# Mutating a nanobody against ribosomal protein bS6

The target was bS6, a protein of the small ribosomal subunit, and the binder was a 118-residue nanobody, numbered sequentially along its chain. All structures and effects described here were predicted by computer and judged at the interface, not measured.

Target sequence: MNRAYEMMVIIDTDVADADNKVIVDRVEALINDAGGELTKTDRWGRRKFAYLINHKAEGYYVVFDFTADPAKLEPMERYLRLHDDVVRHKIFRLPDAEAERRTLAAVAADD

Starting nanobody: EVQLVESGGGLVQPGGSLRLSCTASGMISDFARMGWYRQAPGNQRELAATILLFGSKYYADSVKGRFTISRDKNTVYLQMNSLKPEDTAVYYCHLEDGYSGDDSDDYWGQGTQVTVSS

Predicted starting complex, target first:
């Protein structure tokens, strides 16, 4: 049974300008393999941390909205956990009503 | 271990205002999601408002335009204006620290009663 998520990924700023499209494309492929769909990608850009994370003071923030089978998320989580350029990732389940609202908005908006 | 302490509930007349606050004790990440659920008698607990990643805000349709959620570090606030009798409920602070493996943490406050009555 698919559920809706928003996921934050923080990418090392030393390589964020090089092209984080590779990470975004790989995340989309892994979401599809999990029986789901990437519905939105928001690039929030460089942001400073409240405290150092892995000895870094800032990172490049990307937020993904997606659906997936929760039982099949581990390959994507592992990819992000093991990726040298990913400083941190966090996955949050969206409330059902919010997920429905976002899905309707995404369909209505021209991708 | 995280504990949530709510305050600000009470009795108010229709059209009135209340401000709820909830402070999380302990170390929480900047990415922890904080929000407010409510439960009226005989109903299931429902999400009223939450701050999603990076300050994006969600409101249930029943409160949109009347409630404003905000956050300052470990404290989340819910400004409730133009209160209606149907807003009567126990309001629960909720904190979720996100999943990045097998671990995820999900915390609830004890609840604070809001009563809107003539």
């Amino acid at each position: 049974m698919n559920r809706a998520y928003e996921m934050m990924v923080i990418i090392d700023t030393d390589v964020a300008d090089a092209d984080n499209k590779v990470i975004v494309d790989r995340v989309e492929a892994l979401i599809n393999d999990a029986g789901g769909e990437l519905t939105k990608t928001d690039r929030w850009g460089r942001r400073k941390f409240a405290y150092l994370i892995n000895h870094k003071a800032e990172g490049y923030y990307v937020v993904f909205d997606f659906t997936a089978d929760p039982a099949k998320l581990e390959p994507m989580e592992r990819y992000l956990r093991l990726h040298d350029d990913v400083v941190r990732h966090k996955i949050f389940r969206l409330p059902d009503a919010e997920a429905e609202r976002r899905t309707l908005a995404a369909v209505a908006a021209d991708d | 271990e995280v504990q949530l302490v709510e305050s600000g509930g009470g009795l108010v007349q229709p059209g009135g205002s209340l401000r709820l606050s909830c402070t999380a004790s302990g170390m929480i990440s900047d990415f922890a999601r904080m929000g407010w659920y409510r439960q009226a008698p005989g109903n299931q607990r429902e999400l009223a408002a939450t701050i999603l990643l990076f300050g994006s805000k969600y409101y249930a349709d029943s409160v949109k335009g009347r409630f404003t959620i905000s956050r300052d570090k470990n404290t989340v606030y819910l400004q409730m204006n133009s209160l209606k009798p149907e807003d009567t409920a126990v309001y629960y602070c909720h904190l979720e620290d996100g999943y990045s493996g097998d671990d995820s943490d999900d915390y609830w406050g004890q609840g604070t009663q809001v009563t809107v009555s003539s």

The nanobody began with its three binding loops across the target's β-strands. Phe31 in CDR1 and Leu53 and Phe54 in CDR2 covered a largely hydrophobic patch around target Met8, while Arg33 formed a salt bridge with target Glu6. In CDR3, Asp97 and Tyr99 hydrogen-bonded to target Lys90 and Ile91.

## F31M and G101N

Predicted binding was essentially unchanged with F31M and G101N, so the starting design was retained. Met31 kept the phenylalanine's contacts with target Met8 and Tyr61 but lost Ile10, and Asn101 found no steady partner. The pose shifted, trading CDR3 hydrogen bonds for new packing elsewhere.

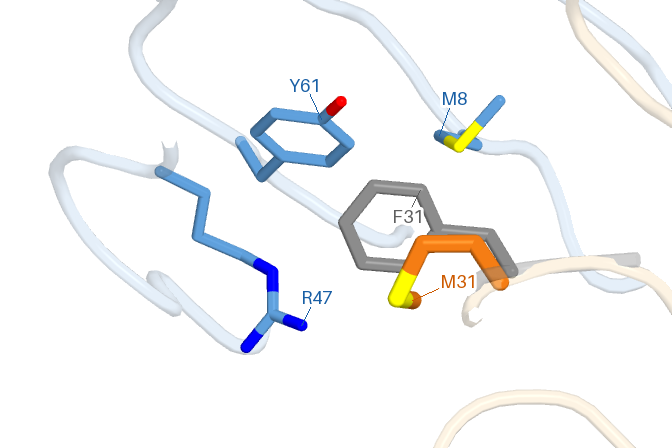
F31M near target Met8, Arg47 and Tyr61, with the old binder laid onto the new pose (old side chain gray, new one orange, target residues blue). Dashes in these pictures mark polar contacts in a single prediction; the description keeps to bonds found in a majority of the models.

## L53M, F54T and D105S

The mutant carrying L53M, F54T and D105S came out ahead in the prediction and became the best design so far. Met53 kept leucine's packing on target Glu6, Met8 and Phe92 and also reached Val63, previously covered by Phe54. The smaller Thr54 retained only target Trp44, position 105 stayed off the interface, and the salt bridge from binder Arg33 disappeared. Flexible methionine may have filled space vacated by the ring, but no mutation was tested alone.

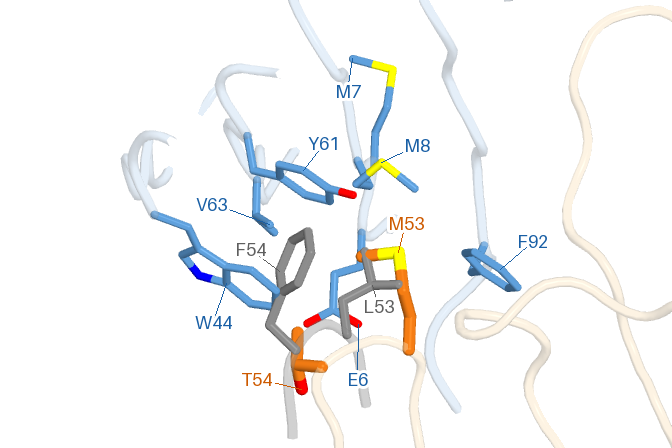
L53M and F54T among target Glu6, Met8, Trp44, Val63 and Phe92.

## L52V and S100A

Combining L52V with S100A caused a large predicted loss, with no reliable pose. Leu52 had rested on target Glu98, and Ser100 on target His89. Valine's shorter reach or the missing serine hydroxyl could have been responsible.

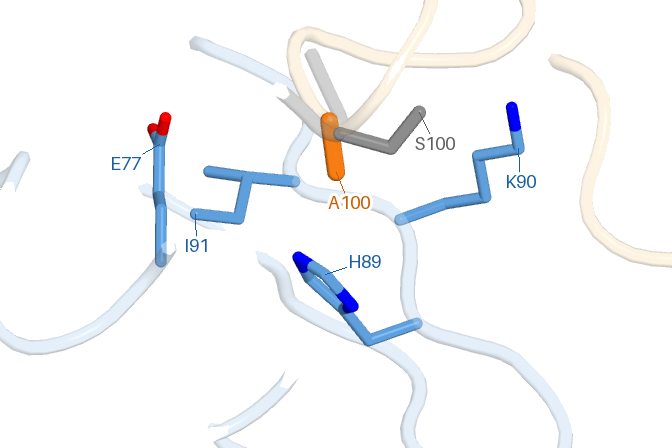
S100A beside target Glu77, His89, Lys90 and Ile91.

## Y58M, D97M and Y99D

Y58M, D97M and Y99D together sharply reduced predicted binding and left the complex uncertain. Tyr58 had covered target Pro95, Ala97 and Glu98, Asp97 had paired with target Lys90, and Tyr99 had lain against target Glu77 and Ile91. The mutant gave up both rings and a salt bridge, and may have brought like charges together at Glu77.

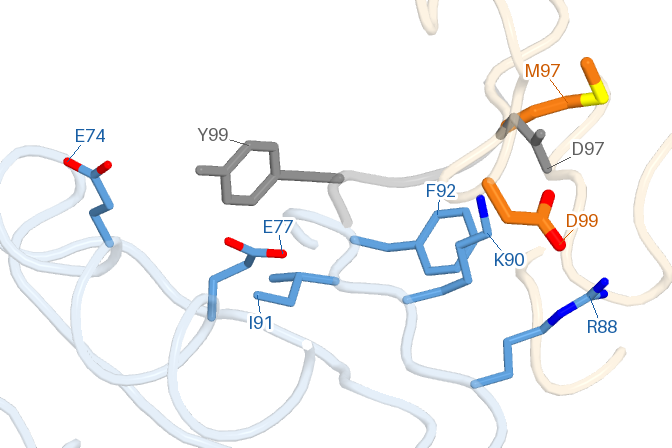
Y99D and D97M, laid onto the earlier design's pose, near target Glu77, Arg88, Lys90 and Ile91.

## Y58H and Y99A

The Y58H and Y99A mutant fell far behind in the prediction. In a shifted pose, His58 touched target Leu94 and Glu98 and hydrogen-bonded to Arg102, but Ala99 merely grazed target Arg88. Binder Met53 also left target Glu6 and Phe92, so the new polar contacts apparently could not offset the lost packing.

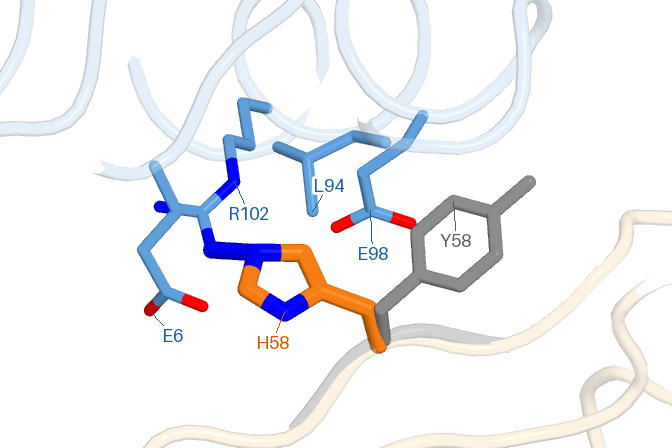
Y58H with target Leu94, Glu98 and Arg102, the old binder laid onto the new pose.

## L52I and S100G

L52I with S100G was expected to hurt greatly, and no dependable pose emerged. Isoleucine, like valine, branches close to the backbone and may fit poorly where leucine met target Glu98. However, both mutants also removed binder Ser100 from target His89, leaving the cause unresolved.

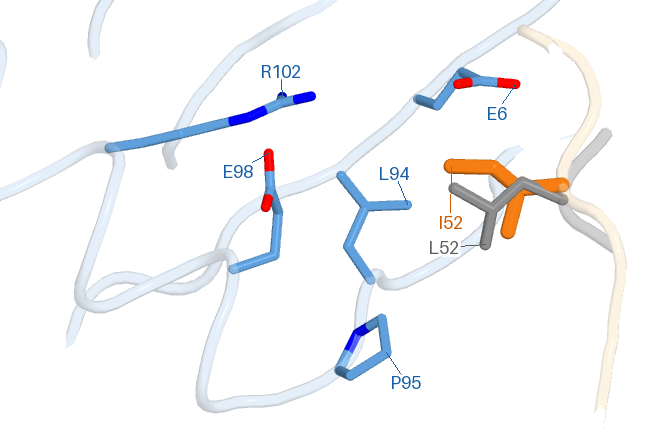
L52I near target Leu94, Pro95 and Glu98.

## F31D and Y58G

A steep predicted loss followed F31D and Y58G, and the nanobody could not be placed with confidence. Aspartate put a charge where Phe31 had packed on target Met8 and Tyr61, probably a costly place to bury one. Glycine removed the ring that had covered target Pro95, Ala97 and Glu98.

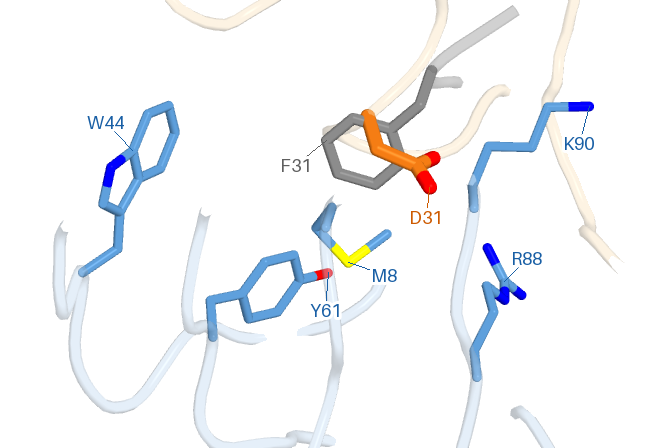
F31D with target Met8, Trp44, Tyr61, Arg88 and Lys90.

## R33G, M53V and D97M

Predicted binding dropped heavily with R33G, M53V and D97M, again without a trustworthy pose. Arg33 had packed on target Phe92 and hydrogen-bonded to the Arg93 backbone, which glycine has no side chain to do. Valine was probably too short to fill Met53's site, and methionine could not replace Asp97's charge pairing with target Lys90.

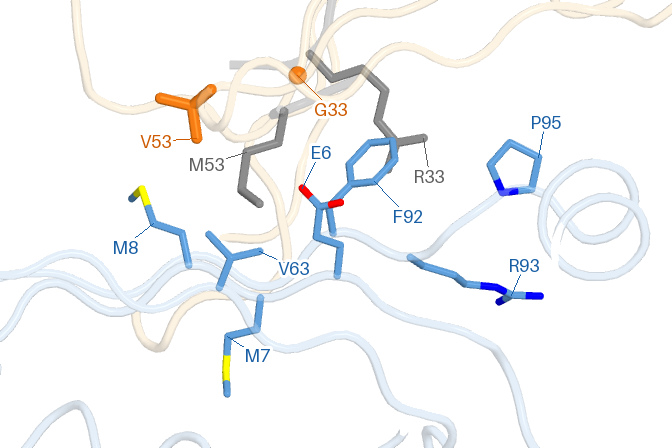
M53V and R33G near target Glu6, Met8, Val63, Phe92 and Arg93.

## I28V and Y59E

I28V and Y59E gave a predicted gain and were carried forward. Neither original residue had a steady contact. Val28 now brushed target Tyr51, and the backbone of Glu59 hydrogen-bonded to target Arg101. That helical arginine also gained packing from binder Tyr58 and a salt bridge from binder Asp61, while Met53 reached target Met7. The benefit may therefore have come largely through neighbouring residues.

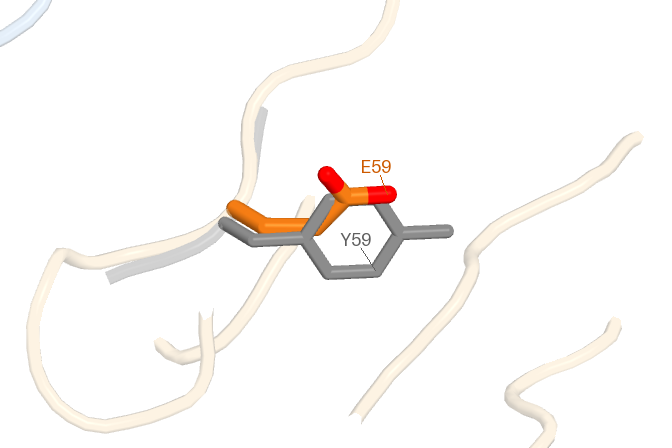
Y59E, with no target residue close enough to be drawn.

## A32G

On its own, A32G improved predicted binding and joined the best design so far. Alanine had made no steady contact, and glycine only skimmed target Phe92. Nearby, however, binder Asp30 gained a salt bridge with target Arg47, plus a hydrogen bond and packing with Tyr61. Removing the methyl group may have let CDR1 settle differently, outweighing the lost contacts of Thr54 with target Trp44 and Asp97 with target Lys90.

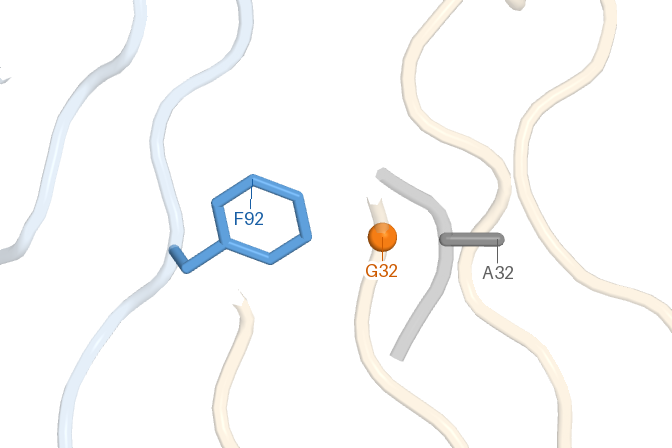
A32G beside target Phe92.

## G32L and L52F

G32L with L52F came out far behind in the prediction. Phe52 added target Glu6 and Pro95 to leucine's contacts with Leu94 and Glu98, while Leu32 still hardly met target Phe92. Binder Asp30 lost its Arg47 salt bridge and Tyr61 packing on the target, consistent with bulk at position 32 disturbing CDR1, although Phe52 could also have contributed.

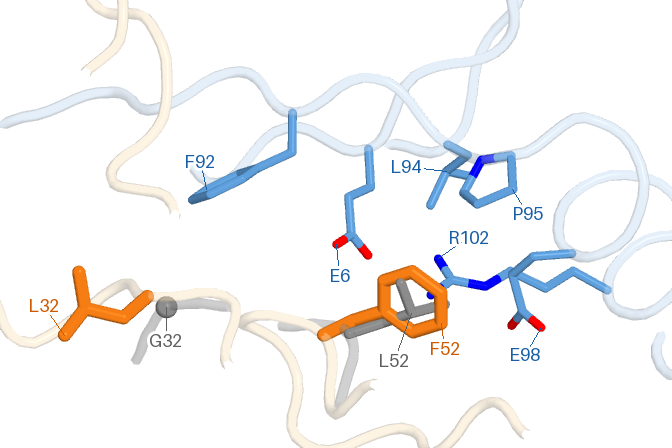
L52F and G32L near target Glu6, Phe92, Leu94, Pro95 and Glu98.

## T54E and D97L

The pair T54E and D97L produced a large predicted loss. Thr54 had hydrogen-bonded to target Glu6, whereas Glu54 lay against Trp44, plausibly because the two carboxylates repelled. Position 97 made only glancing contact before and after, and binder Asp30 again lost its salt bridge.

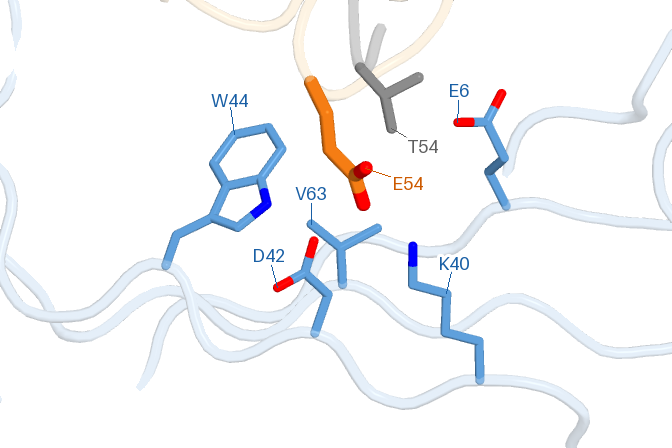
T54E with target Glu6, Asp42, Trp44 and Val63.

## F31Y and E59G

Predicted binding was much reduced by F31Y and E59G. Phe31 had nestled among target Met8, Ile10, Tyr61 and Phe92. In the shifted pose, Tyr31 kept only Met8 of these, touching Lys90 and hydrogen-bonding to Arg88 instead, perhaps because its hydroxyl needed a polar partner. Gly59 lost the backbone hydrogen bond to target Arg101.

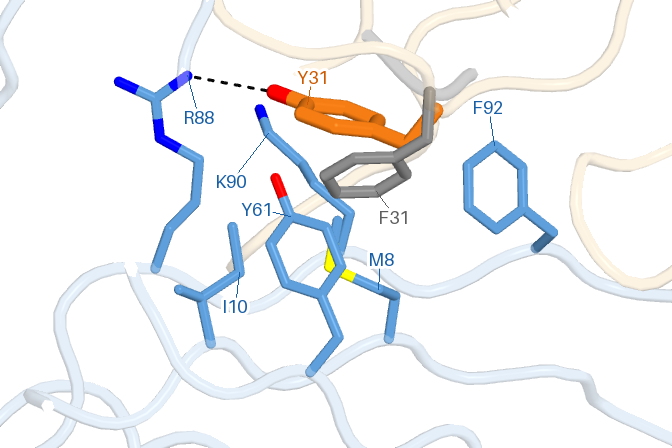
F31Y among target Met8, Ile10, Tyr61, Arg88, Lys90 and Phe92.

## F31L and S56G

F31L with S56G was expected to hurt substantially. Leu31 held target Met8 and Tyr61 but missed Ile10 and Phe92, Gly56 lost serine's faint contact with target Arg102, and binder Asp30 let go of target Arg47 and Tyr61. Reduced coverage may have mattered, though the similarly limited Met31 had been tolerated in a mutant of the starting design.

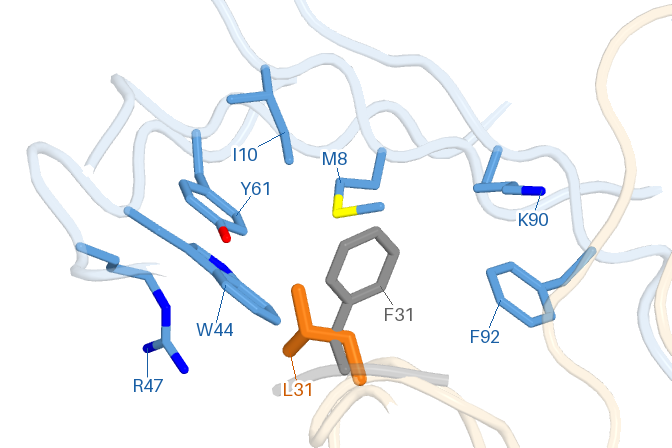
F31L near target Met8, Ile10, Arg47, Tyr61 and Phe92.

## Y99R

Y99R alone brought a large predicted loss. In the best design so far, Tyr99 occupied a different site than at the start, packing on target Phe49, Ala50, Tyr51 and Ile53 and hydrogen-bonding to the Ala50 backbone. Arg99 instead formed a salt bridge with target Glu77 and a backbone hydrogen bond with Ile91, while binder Asp30 lost target Arg47 and Tyr61. Charge pairing seemed a poor substitute for the ring's fit.

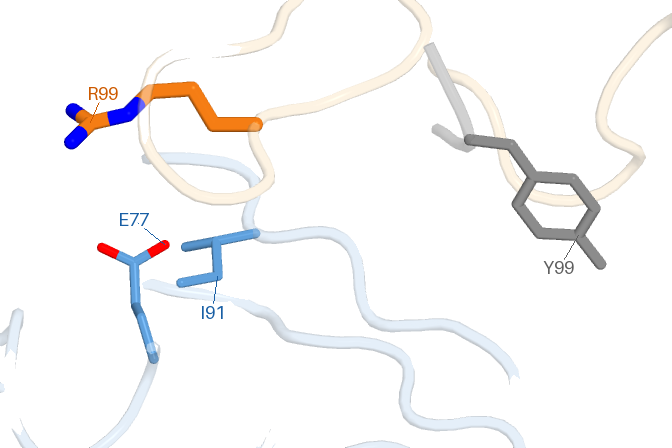
Y99R with target Glu77 and Ile91, the old binder laid onto the new pose.

## S56W and Y99F

The S56W and Y99F mutant trailed badly in the prediction. Trp56 packed on target Leu94, Pro95 and Glu98, apparently displacing binder Leu52 from Leu94 and Glu98. Phe99, lacking the hydroxyl, lost the Ala50 hydrogen bond and lay against target Ile10, Ile53 and Arg88. Either change could have been responsible.

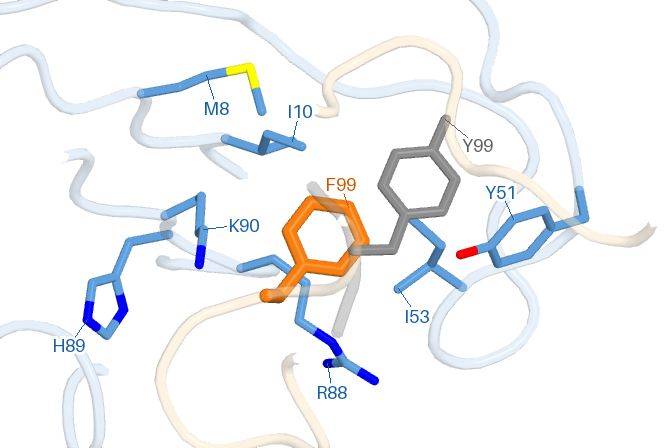
Y99F near target Ile10, Tyr51, Ile53 and Arg88.

## The final design

The best design overall carried I28V, A32G, L53M, F54T, Y59E and D105S. Its predicted binding was far better than the starting design's, with a confidently modelled interface.

Final nanobody: EVQLVESGGGLVQPGGSLRLSCTASGMVSDFGRMGWYRQAPGNQRELAATILMTGSKYEADSVKGRFTISRDKNTVYLQMNSLKPEDTAVYYCHLEDGYSGDDSSDYWGQGTQVTVSS

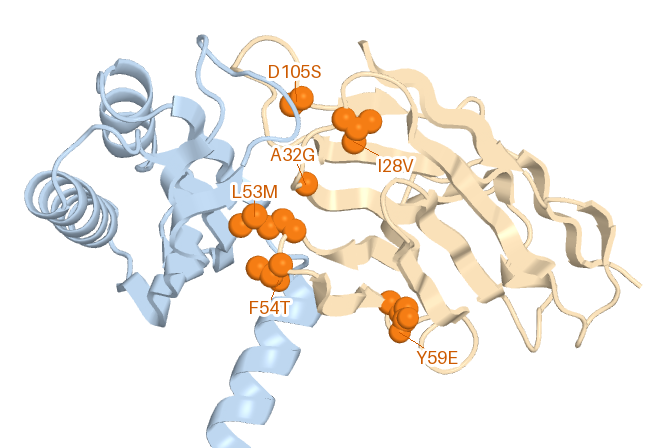
The final complex, with the target pale blue, the binder pale orange and side chains that differ from the start as orange spheres.

## What bS6 wants from a binder

The predictions favored hydrophobic coverage of target Met8 and Phe92, supplied by binder Phe31 and flexible Met53, with small, polar Thr54 beside target Glu6. Binder Tyr99 suited the target's Phe49–Ile53 loop, Leu52 and Tyr58 covered the Leu94–Glu98 stretch, and Arg33 bonded to the Arg93 backbone. Around this core, binder aspartates 30, 61 and 102 paired with target arginines 47, 101 and 81, respectively. Glycine at binder position 32 appeared to help Asp30 engage.

The predictions disfavored replacing Tyr99, and mutants that added bulk at binder positions 32 or 56, put acids at 31 or 54, or replaced Leu52 or Tyr58. Only A32G and Y99R were tested singly, so the other preferences remain tentative. New contacts were repeatedly not enough when the surrounding loops lost their existing fit.